# Side-chain edits in a minibinder against an Hpt domain protein

A methionine in a loop between helices is the landmark of this site on an Hpt domain protein from Verrucomicrobiota. The starting minibinder, 91 residues long, sets its second helix against that methionine and lays its third along the neighbouring helical surface.

Target sequence: MPDRRETSLKLFDSDRLLSRLMGDEELAAQVLEACVPDINANFLEFVDAIESGEIGVATHRIHAMKGASQNADLSAVSALTFKIEESLRAGETSFALESIERLEGIVGETIGEVRRYLNN

Starting binder sequence: SEELRALNPRQRRFVEIVGELLLNSIKDPAEADEAFRRIHSFYRGQFLKLFPELSPEVVDELFGIAFREFKKSLASGESPDERRERLRLGL

This is the structural model for those sequences.
């Protein structure tokens, strides 16, 4: 298995989520249905804030994304948002700006995987 | 426990699920309070929807019961399997 210190291997770990919820598929679906729009809204607000120089707002939005992704076992989003938050709290904005496209891609792929799970 | 014995089967299921969320969230016992706040903050809305017969006040009390039982489990050194069985039996 590759080293997981910098990035997560999984967009969405459905087996882990279900295990944490004692196999409750209805609750898992409700969690995922809530997480998708939350992550999307916070991503858009993060981008607007970071591009406008509103670093405090950007940090708040990325922190919210991290929390939501952890709740639903969205490991790729969790890993990247953790690193972005860490850099912002250290006063470094260049990593956040450089990561927007990558985060957008990971968020889009993650939502696609979640939607396939919910429709299956 | 008297709190656990007072619960109906659906309320007990609620407490069991929250207990599993707490067990899976903690890497360090010192993180228990933060893990509870995170779990409660995020999952409250989902549980309100899943248990529509429960008022918000009852939902918050059930989260509290789950956390108190989790803290007892940590203090006693009981295994996850022992905790699951105790909660299932209402002990």

Nothing here has been tested at the bench, and all structures and changes in binding are computed predictions. Each design is made from the best one so far, called the parent, and is compared with it. Edits are always to the binder.

## 1. p.Ile39Tyr

With p.Ile39Tyr in helix 3, the design ranks worse than the parent. Ile39 has no lasting contact with the target, yet with tyrosine here the binder cannot be placed reliably. No lost contact explains this, though the larger ring may disturb the packing around helix 3.

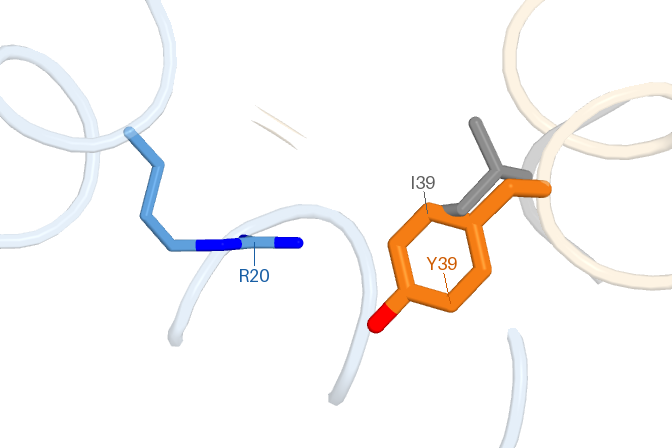
The p.Ile39Tyr variant laid onto the parent's pose near target Arg20, with the old side chain gray, the new one orange and the target's residues blue. These views use one predicted model apiece and draw its polar contacts as dashes; the text follows the consensus of the predictions, so the two can differ.

## 2. p.Arg13Trp

Computed binding goes down with p.Arg13Trp in helix 2. In the parent, Arg13 hydrogen-bonds to the backbone of target Met22, the loop methionine, whereas the variant has no well-defined binding mode. A long, flexible arginine can probably reach that backbone in a way the rigid indole cannot.

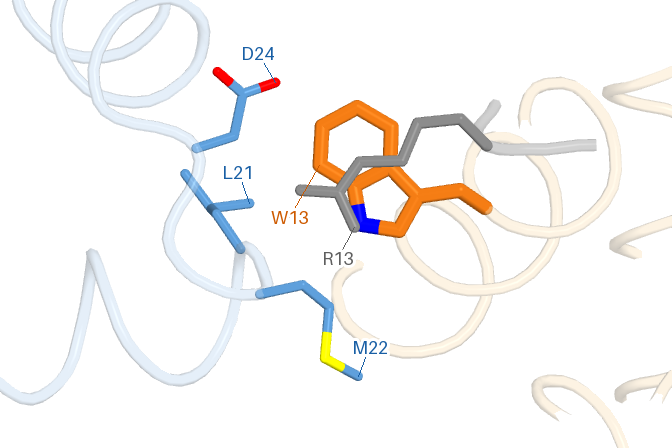
The p.Arg13Trp edit beside target Leu21, Met22 and Asp24.

## 3. p.Glu20Arg and p.Tyr43Glu

This design pairs p.Glu20Arg in helix 2 with p.Tyr43Glu in helix 3, and predicted binding is reduced. The parent's Glu20 lies against target Met22, while its Tyr43 rests on target Val31 and hydrogen-bonds to the backbone of target Asn71. After the edits, the binder's position is uncertain. A positive charge near target Arg20 could be responsible, as could a carboxylate on a nonpolar surface, and this design cannot separate the two.

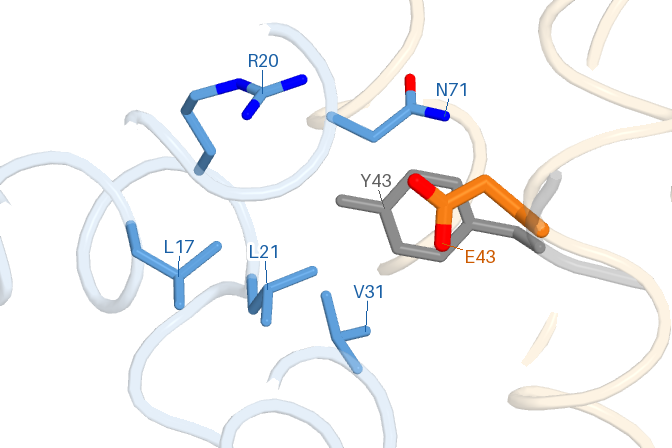
The p.Tyr43Glu edit, superposed on the parent's pose, with target Leu17, Arg20, Leu21, Val31 and Asn71.

## 4. p.Ile17His

The modelled interface deteriorates when helix 2 takes p.Ile17His. Ile17 nestles against target Leu21 and Met22, and the histidine variant gives no dependable complex. These greasy target side chains seem better matched by an aliphatic partner than by a polar ring.

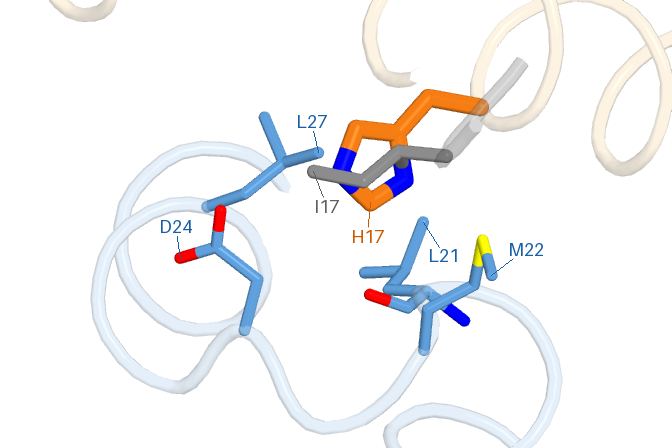
The p.Ile17His edit among target Leu21, Met22, Asp24 and Leu27.

## 5. p.Glu16Ile

After p.Glu16Ile, also in helix 2, predicted binding is essentially unchanged. Isoleucine leans on target Met22 just as glutamate does, and binder Arg13 now packs against that methionine too. The contact apparently needs no charge at position 16. The parent keeps its glutamate.

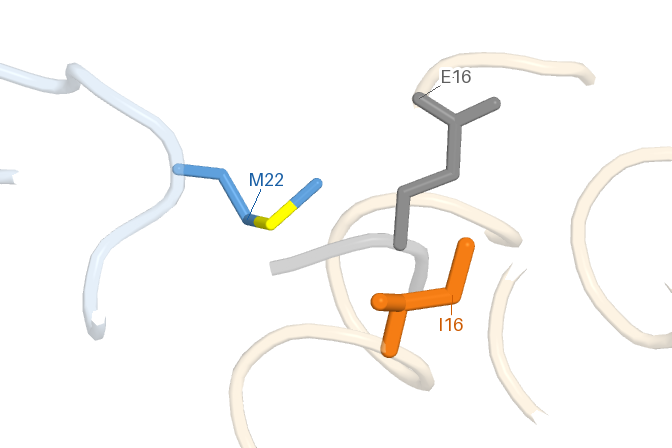
The p.Glu16Ile edit next to target Met22.

## 6. p.Ile39Trp and p.Lys49Ser

Helix 3 receives both p.Ile39Trp and p.Lys49Ser, and predicted affinity falls. In the parent, Ile39 makes no persistent target contact and Lys49 only grazes target Gln30, so the contacts say little about why the variant fails to dock convincingly. A bulky aromatic at position 39 would echo design 1, but the serine may also contribute.

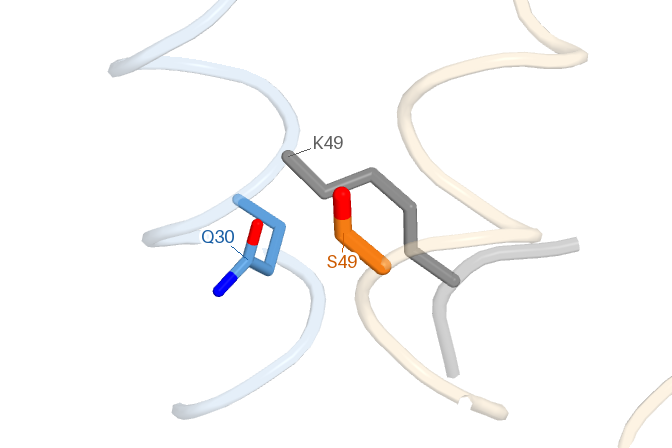
The p.Lys49Ser edit with target Gln30.

## 7. p.Glu20Asp

The design carrying p.Glu20Asp in helix 2 ranks worse. Glu20 reaches target Met22 in the parent, but with aspartate the arrangement of the two chains is in doubt. The charge is the same and the side chain is one methylene shorter, so reach may matter here. Aspartate's lower helix propensity is another plausible cause.

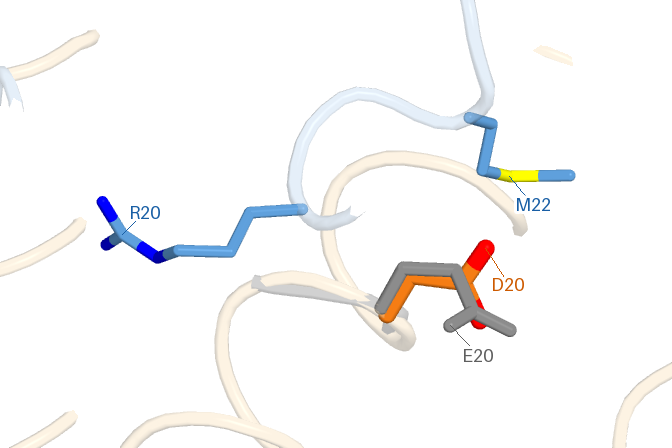
The p.Glu20Asp variant overlaid on the parent's pose, with target Arg20 and Met22.

## 8. p.Tyr43Asn

With p.Tyr43Asn in helix 3, computed binding goes down. Tyrosine offers a ring to target Val31 and a hydrogen bond to the backbone of target Asn71, while the asparagine variant has no trustworthy placement. Asparagine can form hydrogen bonds but is probably too short and polar to do both jobs. The starting design is still the parent.

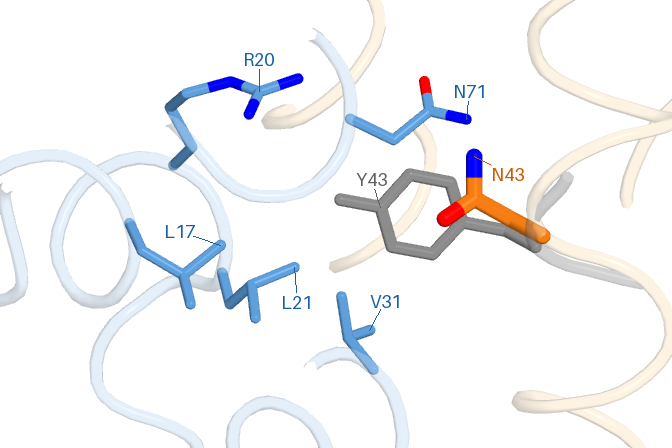
The p.Tyr43Asn variant laid onto the parent's pose among target Leu17, Arg20, Leu21, Val31 and Asn71.

## 9. p.Leu50Val

With p.Leu50Val, further along helix 3, predicted affinity rises sharply. Leucine sits against target Glu26 and Leu27, and valine keeps both while adding target Gln30. The shorter, branched side chain stays hydrophobic and may let the helix settle more snugly on the target. This design becomes the parent.

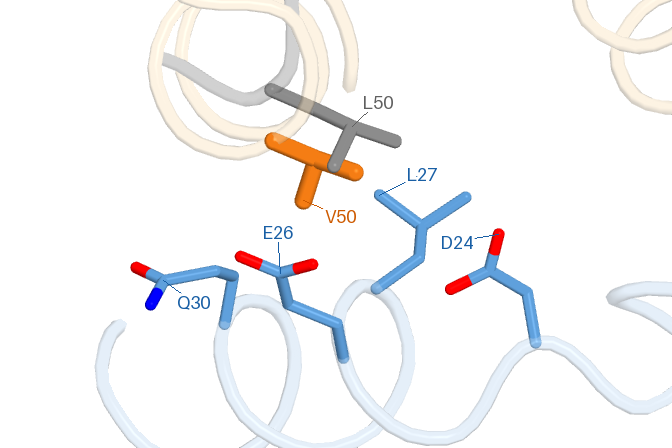
The p.Leu50Val edit facing target Asp24, Glu26, Leu27 and Gln30.

## 10. p.Gln46Pro

The modelled interface improves when helix 3 takes p.Gln46Pro. Proline touches target Gln30 and Val31, as glutamine does in the parent, so the contact changes lie elsewhere. Binder Leu21 gains packing against target Arg20, and binder Tyr43 against target Asn71, while binder Phe42 gives up target Ala34 and Cys35.

Proline lacks the backbone NH that a regular helix uses and is often disruptive. Here it may adjust the helix in a way that suits the neighbouring side chains. The edit is carried forward with Val50.

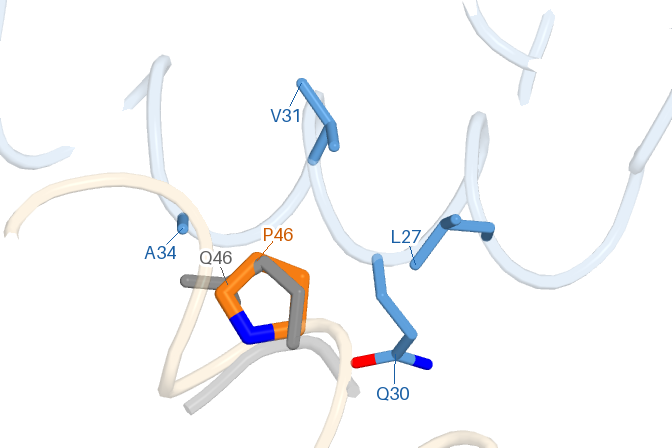
The p.Gln46Pro edit opposite target Leu27, Gln30, Val31 and Ala34.

## 11. p.Val50Phe

Predicted binding is greatly reduced by p.Val50Phe. Phenylalanine retains target Glu26 and Leu27 but trades Gln30 for Asp24 in the target's loop, and binder Arg13 gains packing on target Met22. Both leucine and phenylalanine fare much worse than valine, which suggests that extra bulk here keeps helix 3 from seating well. Val50 stays.

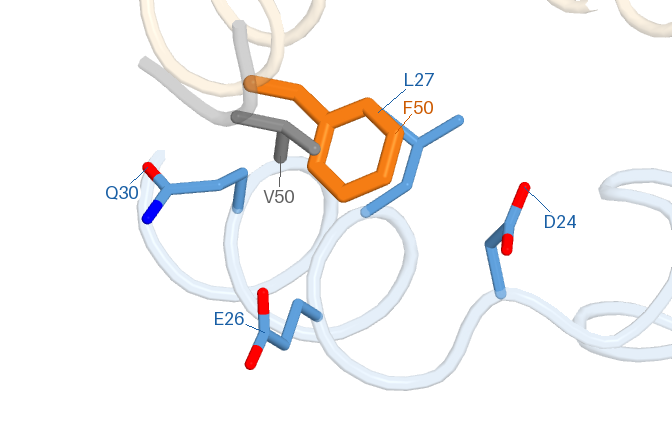
The p.Val50Phe edit with target Asp24, Glu26, Leu27 and Gln30.

## 12. p.Phe47Val

With p.Phe47Val in helix 3, the design ranks below the parent. Phe47 presses against target Leu27, which valine hardly reaches, and binder Asn24 also loses its contact with target Arg20. Position 47 seems to need a large hydrophobic side chain to span the gap, and the phenylalanine is retained.

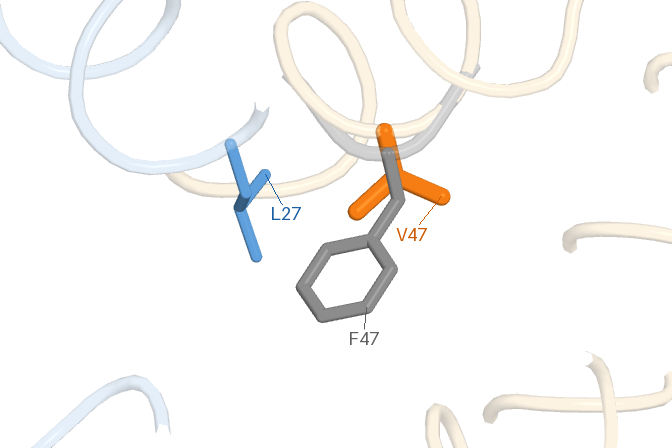
The p.Phe47Val edit beside target Leu27.

## 13. p.Asn24Ser and p.Gly64Glu

Combining p.Asn24Ser in helix 2 with p.Gly64Glu in helix 4 leaves computed binding about level. Serine takes over asparagine's contact with target Arg20, and position 64 has no consistent target partner as either residue. The interface appears little disturbed, and neither edit is kept.

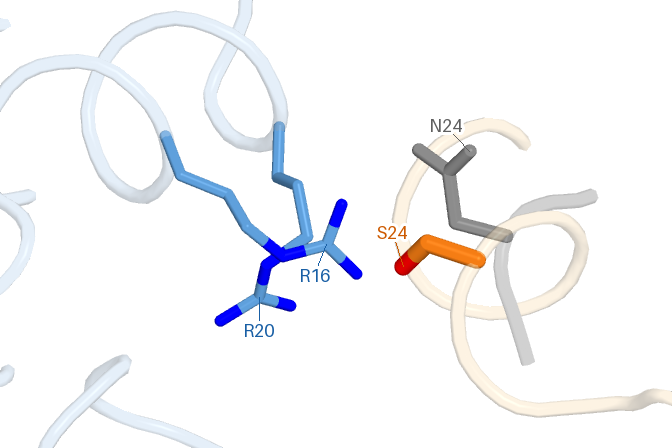
The p.Asn24Ser edit near target Arg16 and Arg20.

## 14. p.Tyr43Gln

Predicted affinity falls steeply with p.Tyr43Gln. In this parent, Tyr43 packs against the target's Val31 and Asn71 and hydrogen-bonds to its Arg20 and to the Asn71 backbone. With glutamine, no clear binding geometry emerges. Glutamine is longer than asparagine and still cannot stand in, so the likely requirement is a rigid aromatic ring with a polar tip. Tyr43 remains.

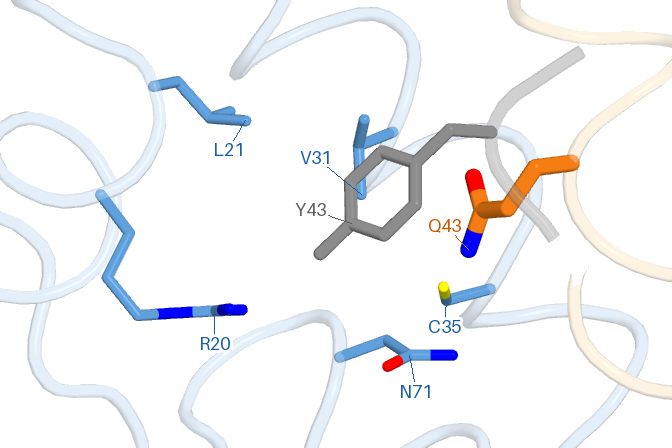
The p.Tyr43Gln edit surrounded by target Arg20, Leu21, Val31, Cys35 and Asn71.

## 15. p.Arg38Glu and p.Arg83Phe

With p.Arg38Glu in helix 3 and p.Arg83Phe in helix 5, predicted binding is improved. Neither arginine engages the target steadily in the parent. Glu38 now brushes target His63, Phe83 still has no regular target partner, and binder Glu20 gains packing against target Arg20.

These modest shifts explain the result only in part. Glutamate may be a better neighbour for the histidine, or phenylalanine may help the binder's own fold, but neither edit is tested alone. Both pass into the new parent.

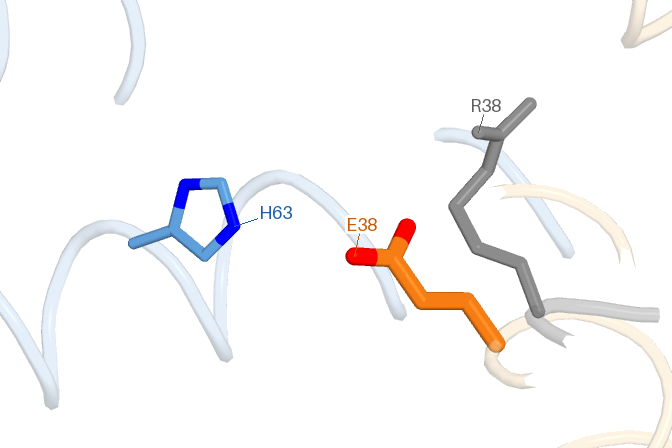
The p.Arg38Glu edit with target His63.

## 16. p.Asn24Met

The design with p.Asn24Met in helix 2 ranks about the same as the parent and does not replace it. Methionine lies against target Arg20, as asparagine and serine do, so this position seems tolerant of both size and polarity.

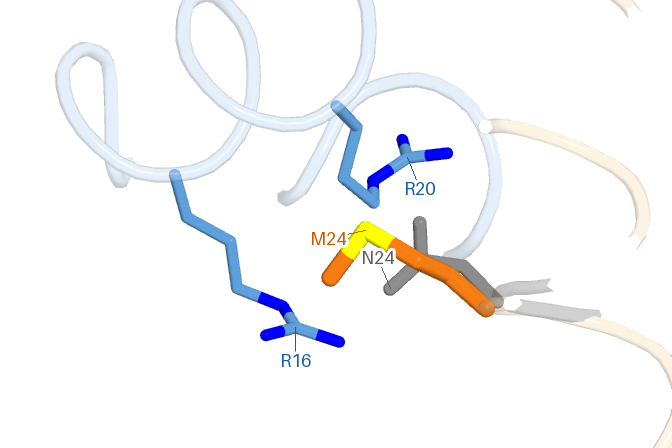
The p.Asn24Met edit alongside target Arg16 and Arg20.

## The best design and what the target wants

Design 15 is the best of the series. It carries p.Arg38Glu, p.Gln46Pro, p.Leu50Val and p.Arg83Phe, ranks far better than the start, and has a confidently predicted interface.

Final binder sequence: SEELRALNPRQRRFVEIVGELLLNSIKDPAEADEAFREIHSFYRGPFLKVFPELSPEVVDELFGIAFREFKKSLASGESPDEFRERLRLGL

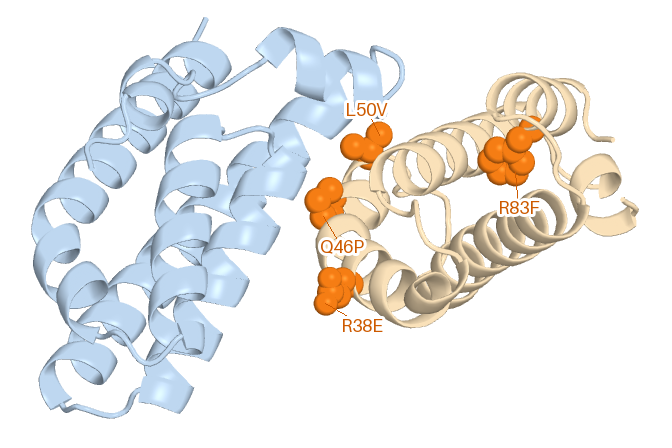
The whole final complex, with the target pale blue, the binder pale orange and the side chains that differ from the start as orange spheres.

Around the target's Arg20, Leu21 and Met22, the predictions favor a helix 2 with arginine at position 13 to reach the loop backbone, an aliphatic isoleucine at 17, and glutamate rather than aspartate at 20. Binder Leu21 adds packing but is not varied. Positions 16 and 24 accept the alternatives tried.

On helix 3, they favor tyrosine at 43, which combines packing on target Val31 with hydrogen bonds to target Arg20 and Asn71, and a large hydrophobic residue at 47 over target Leu27. Compact residues do best near target Gln30, with proline at 46 and especially valine at 50. Binder Phe42 and Lys49 also make contact, though their separate worth is untested, and Glu38 and Phe83 are supported only as a pair.

The predictions argue against tryptophan at binder position 13, histidine at 17, bulky aromatics at 39 or 50, a small side chain at 47, and trading the Tyr43 ring for a polar chain. The modelled site rewards side chains sized to their own gap, so the valine that suits position 50 falls short just one helical turn away.